Side-chain changes in a minibinder against a BrnT family toxin

The target was a BrnT family toxin from the Microgenomates group, or possibly one domain of it: MTRIEINNLVWNDWNVEHVKKHGLTKRIIENAILNIKAFRYGYRARIVLICEFKGNFISIVVDRKTEGKYYIVTARSADRKERKLTI

The starting design was a helical minibinder of 89 residues: MSEEDREIVEEILENAREVAGGKVEKFKDLAEKIAEDMGDMSPIARAMRFDDYVEKYRDDVEELEPGAFENGELYYEVRAAILAGLLLQ

Modelled complex:
Amino acid sequence: MTRIEINNLVWNDWNVEHVKKHGLTKRIIENAILNIKAFRYGYRARIVLICEFKGNFISIVVDRKTEGKYYIVTARSADRKERKLTI
Amino acid sequence: MSEEDREIVEEILENAREVAGGKVEKFKDLAEKIAEDMGDMSPIARAMRFDDYVEKYRDDVEELEPGAFENGELYYEVRAAILAGLLLQ
Repeated sequence: MTRIEINNLVWNDWNVEHVKKHGLTKRIIENAILNIKAFRYGYRARIVLICEFKGNFISIVVDRKTEGKYYIVTARSADRKERKLTI
Repeated sequence: MSEEDREIVEEILENAREVAGGKVEKFKDLAEKIAEDMGDMSPIARAMRFDDYVEKYRDDVEELEPGAFENGELYYEVRAAILAGLLLQ
């Protein structure tokens, strides 16, 4: 199981605003990322993390950076296929 | 609802109102219809699952805002308007 620490997340004004458009917040994502239930590799260096937040699943896409840092690319509510991976 | 949950919901609602670009009232009745379909879902669950319902009610959304699913900025506004309406219930 992949573990990611909050202080290794990379935030900027763009991705903070971007997740708001999906109905999420930096606070929600930082809490959810502590509870990874499944993951898969995406295209290139992307990792899709399926995280649990207060009984709901959130899909967080990160880009692995140097020195153990993870850039938050996007996040959304997990779809049915993604929720299925957590079983 | 815990104080933490209330703070989270209020932040989501405030962000949704800002993104909605003044469309909350236009989608109010649709949000009520969706909220009835959601039943006893908590406000946090509504926020985490509402996208499935926006798609389920695609025809209703298109009637209120033609072109909503073809214009990315418009789509974000419409989604946010519906989300805000769901959280105001």

The site comprised a helix–loop–helix stretch of the target around K20 to I28, together with nearby strands and a loop spanning F53 to I58. From the binder's first helix, I8 and I12 lay against target I28, E11 against T25 and N15 against K20, while E4, D5 and E7 formed salt bridges with target R27, K54 or both. On the third helix, I44 met target K54, and M48 nestled among L24, N56 and I58, with a backbone hydrogen bond to S77. Y76 and R79, on the fourth helix, reached target K21.

All structures and binding effects described here were computed rather than measured, and may be mistaken. Each design made one change to the binder and was compared with the working design, meaning the best found up to that point.

1. G21N left computed binding about where it was. Neither glycine nor asparagine at this binder loop position made lasting contact with the target, so the added amide apparently had no partner there. The starting sequence remained the working design.

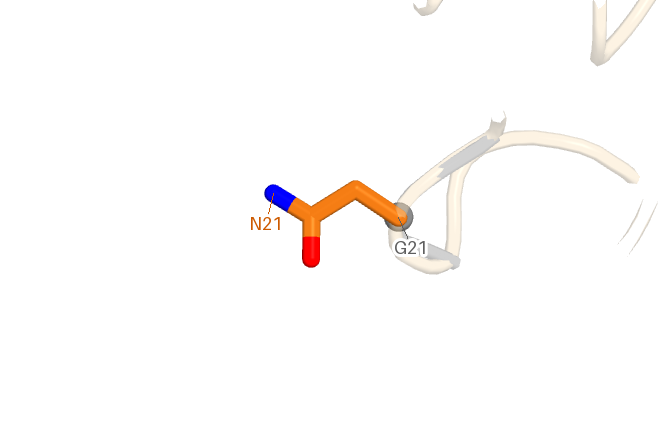
G21N, with the old side chain in gray and the new in orange; target residues, blue in these close-ups, are too distant to appear here. Dashes in these pictures mark polar contacts in a single prediction; some don't hold up in repeat predictions, and the text doesn't count them.

2. A35L, in the second helix, was predicted to bind about as well as the working design. The larger leucine engaged the target no more than alanine had, and the change was not kept.

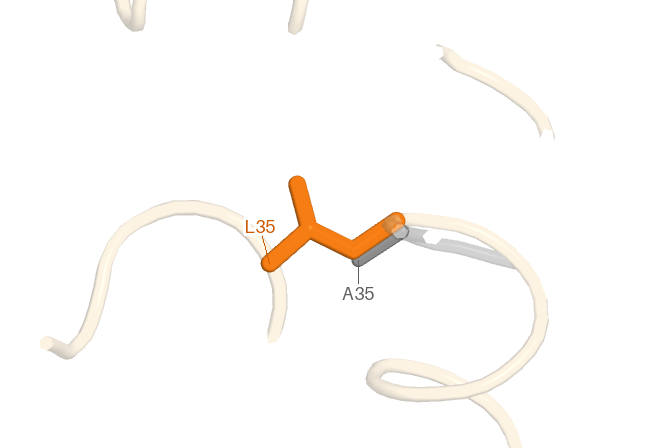
A35L, with no target residue near enough to be shown.

3. With E11W, in the first helix, computed binding went down sharply. Glutamate had rested against target T25, whereas the tryptophan variant could not be placed reliably on the target. The rigid indole may have been too bulky for this polar spot, or the acid may have been missed near target R27. The change was discarded.

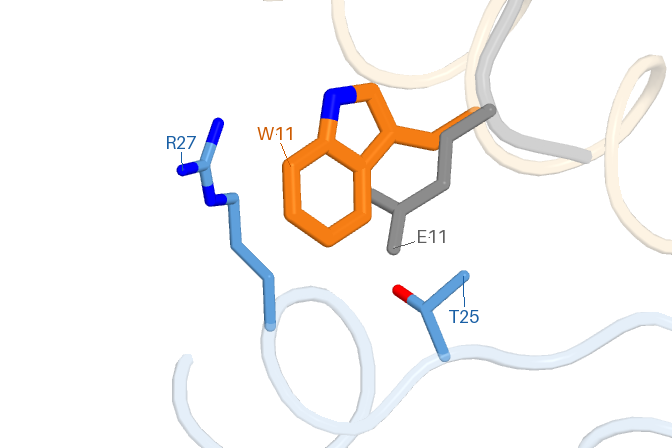
E11W beside target T25 and R27.

4. D5Y, near the start of the same helix, was expected to reduce affinity greatly and was dropped. Aspartate had both lain against target K54 and formed a salt bridge with it. Tyrosine preserved the packing but not the charge pairing, suggesting that this lysine needed an acidic partner more than a broad surface.

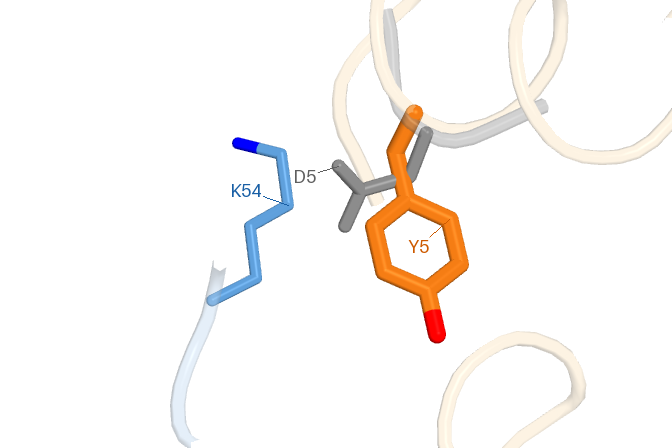
D5Y next to target K54.

5. A47H, in the third helix, was predicted to bind far worse. Alanine had only grazed target S77. Histidine formed a hydrogen bond to the backbone of target G23, and binder E18 gained a salt bridge with K20, but binder M48 lost its contact with L24. The ring probably crowded the neighbouring methionine, at a cost the new polar contacts did not repay. Alanine was retained.

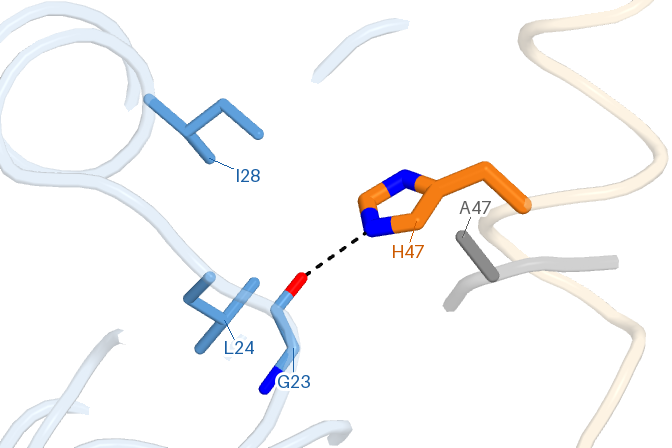
A47H with target G23, L24 and I28.

6. E4Y, in the first helix, was predicted to impair binding. Glutamate had formed salt bridges with target R27 and K54; tyrosine instead lay against both and hydrogen-bonded to N31. Binder I8 also reached target F53, and E11 paired with R27. These gains evidently did not replace an acid set between basic residues, and the change was not adopted.

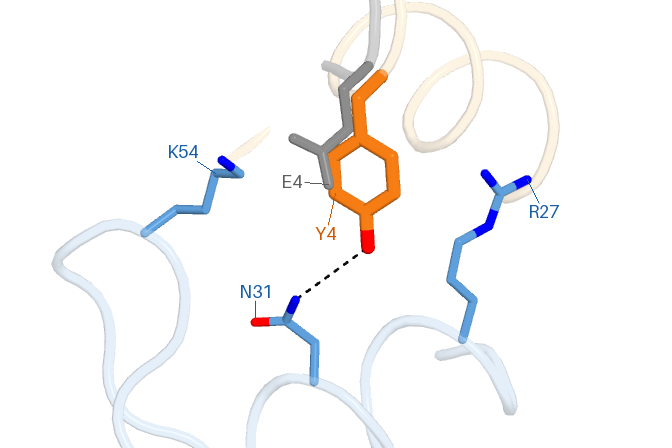
E4Y among target R27, N31 and K54.

7. E11P was expected to reduce affinity severely and was set aside. Where glutamate had met target T25, proline gave no dependable model of the complex. Proline lacks the amide hydrogen needed within a helix and may have distorted this one. Since tryptophan had also fared badly, loss of the glutamate itself could have contributed to both results.

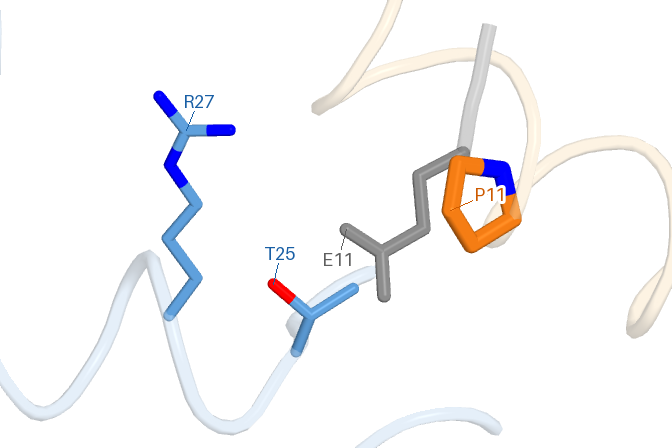
E11P near target T25 and R27.

8. A47G lowered computed binding, and alanine again stayed. Both residues only brushed target S77, so the contacts did not explain the decline. Glycine may have loosened the helix just before binder M48. Together with the histidine result, this suggested a need for a small residue that favors helix formation.

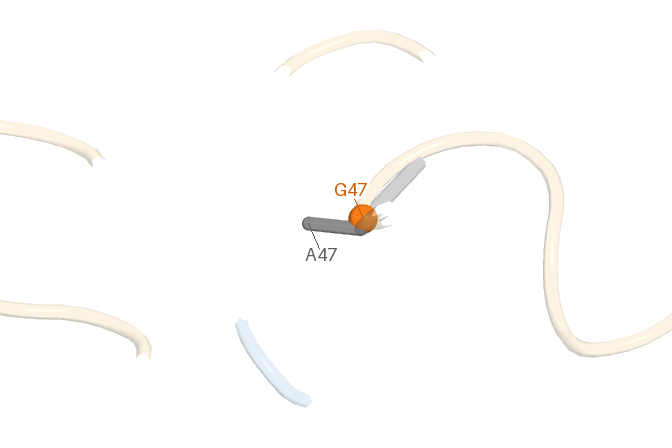
A47G, with no target residue within drawing distance.

9. V54L, in the third helix, was predicted to improve binding. Neither valine nor leucine was in steady contact with the target, and binder R79 lost its hydrogen bond to the backbone of target K21, so the contacts offered no clear reason. Leucine suits helices better than β-branched valine and may have steadied the binder's fold. This variant became the working design, in which binder Y76 and R79 both engaged target H22.

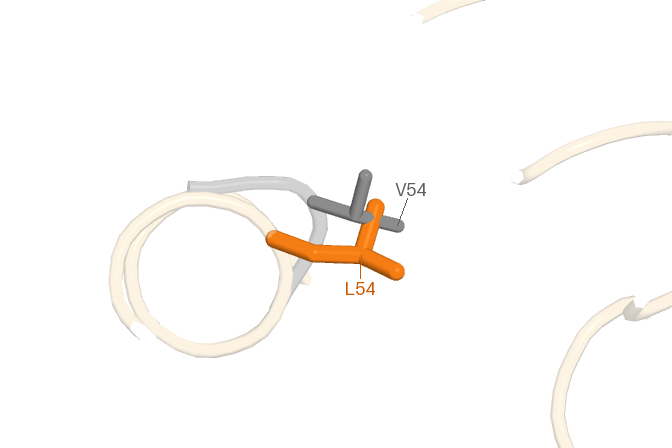
V54L, with no target residue close enough to appear.

10. D51L, also in the third helix, was predicted to bind worse than the new working design and was not kept. Aspartate had lightly touched target S77, whereas leucine made no persistent contact. Binder Y76 lost its hydrogen bond to target H22, and R79 exchanged its packing and backbone hydrogen bond there for a different hydrogen bond to the same histidine. The leucine may therefore have acted indirectly, by unsettling this neighbouring patch.

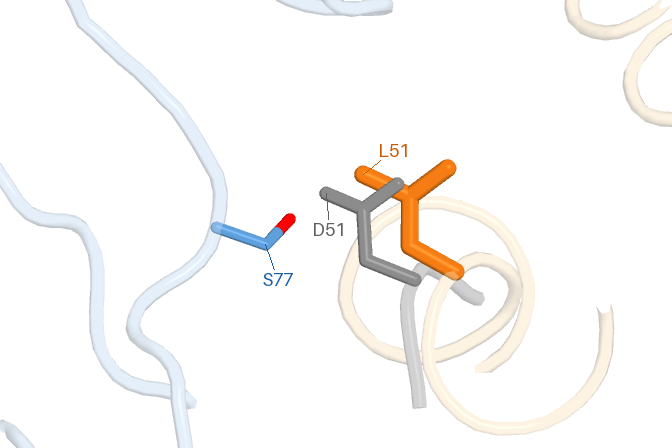
D51L and target S77.

11. F27M, in the second helix, made no appreciable difference to computed binding. Neither hydrophobic side chain held any contact with the target, and the working design kept its phenylalanine.

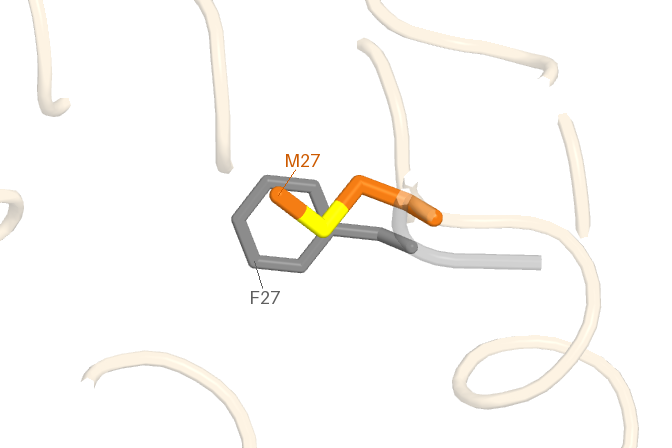
F27M, with no target residue in range to be drawn.

12. D51G was expected to leave affinity essentially unchanged. Glycine gave up the aspartate's faint contact with target S77, which thus seemed dispensable. The earlier decline with leucine more likely came from its bulk or hydrophobicity than from removal of the acid. The change was not carried forward.

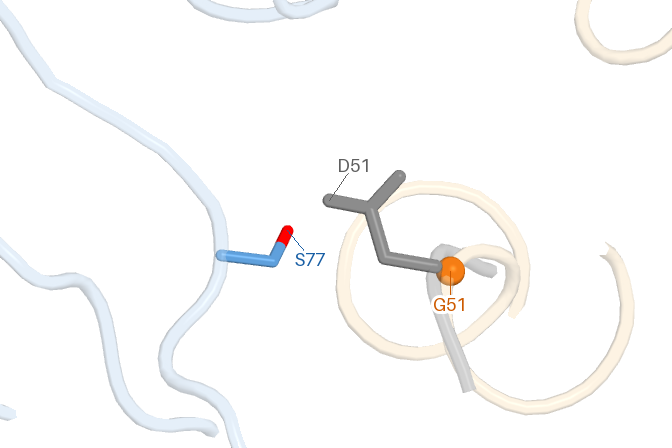
D51G alongside target S77.

13. I12Q, in the first helix, sent computed binding steeply down. Isoleucine had packed against target I28, but with glutamine the bound arrangement was uncertain. A polar amide is costly to bury against an aliphatic side chain, so the change probably disrupted an important hydrophobic contact. Isoleucine was retained.

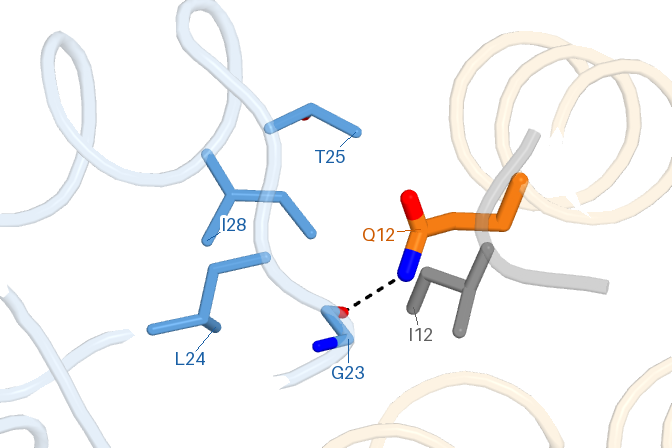
I12Q facing target G23, L24, T25 and I28.

14. A45F, in the third helix, was predicted to bind neither better nor worse. Alanine had scarcely reached target N56, while phenylalanine lay across G55 and N56. This polar surface apparently had room for a ring but offered little reward for covering it, and the working design stood.

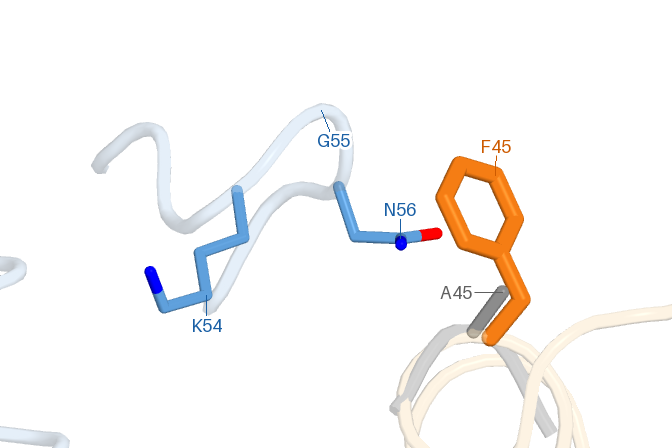
A45F by target K54, G55 and N56.

15. R79E, in the fourth helix, was predicted to impair binding severely and was rejected. Arginine had leaned on target H22 and hydrogen-bonded to its backbone; the glutamate variant had no well-defined position on the target. Glutamate is shorter and cannot donate a hydrogen bond to a backbone carbonyl, which may explain why an acid was unwelcome here despite the nearby target lysines.

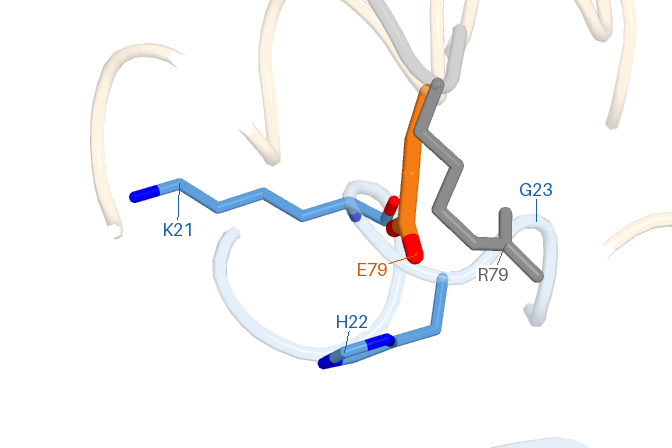
R79E with target K21, H22 and G23.

16. F50K, in the third helix, was expected to enhance affinity. Phenylalanine had made no sustained contact, whereas lysine hydrogen-bonded to the backbone of target H22. Binder R79 gave up its own backbone bond and packing there, while V19 gained contact with target K21 and I44 with F53. The flexible amine plausibly took over as donor at the end of the target helix, although the added packing may also have helped. The change was kept.

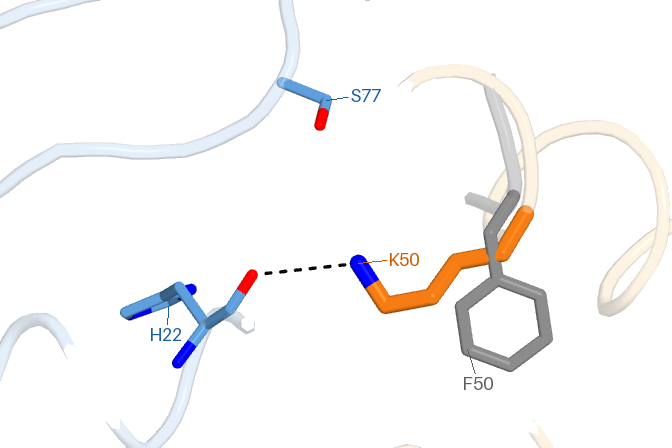
F50K near target H22 and S77.

The best design overall carried V54L and F50K and was predicted to bind better than the start, with a confidently modelled interface: MSEEDREIVEEILENAREVAGGKVEKFKDLAEKIAEDMGDMSPIARAMRKDDYLEKYRDDVEELEPGAFENGELYYEVRAAILAGLLLQ

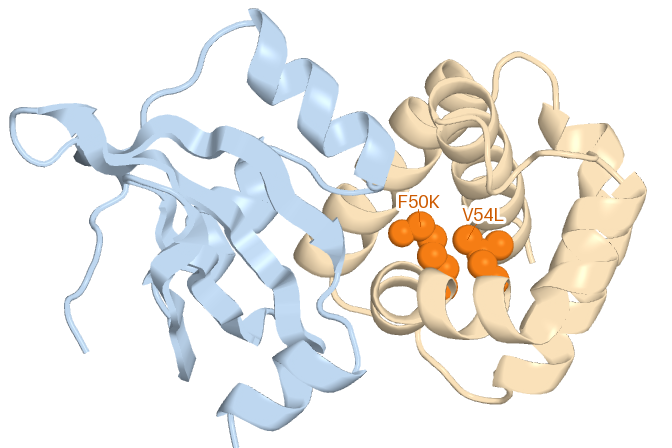
The final complex, with the target in pale blue, the binder in pale orange and the side chains that differ from the start as orange spheres.

Against this target, the predictions favored a hydrophobic centre bordered by well-placed charges. Binder I8 and I12 covered target I28, while M48 sat against L24, N56 and I58; of these, only I12 was varied, and it appeared to need a nonpolar side chain. Acids were preferred to tyrosine at binder positions 4 and 5, facing target K54, and glutamate was the best residue tried at position 11, beside T25. Around target H22, long hydrogen-bond donors were favored: K50 bonded to its backbone and R79 retained a hydrogen bond to the residue, with Y76 packed alongside. Away from the contacts, leucine was preferred to valine at binder position 54.

The predictions argued against replacing those acids with aromatic rings, putting proline in the first helix, making I12 polar or reversing the charge of R79. They also favored alanine over histidine or glycine at position 47, and disfavored leucine at position 51. Extra contacts alone did not ensure better computed binding, particularly when they came at the expense of a salt bridge or the packing of M48.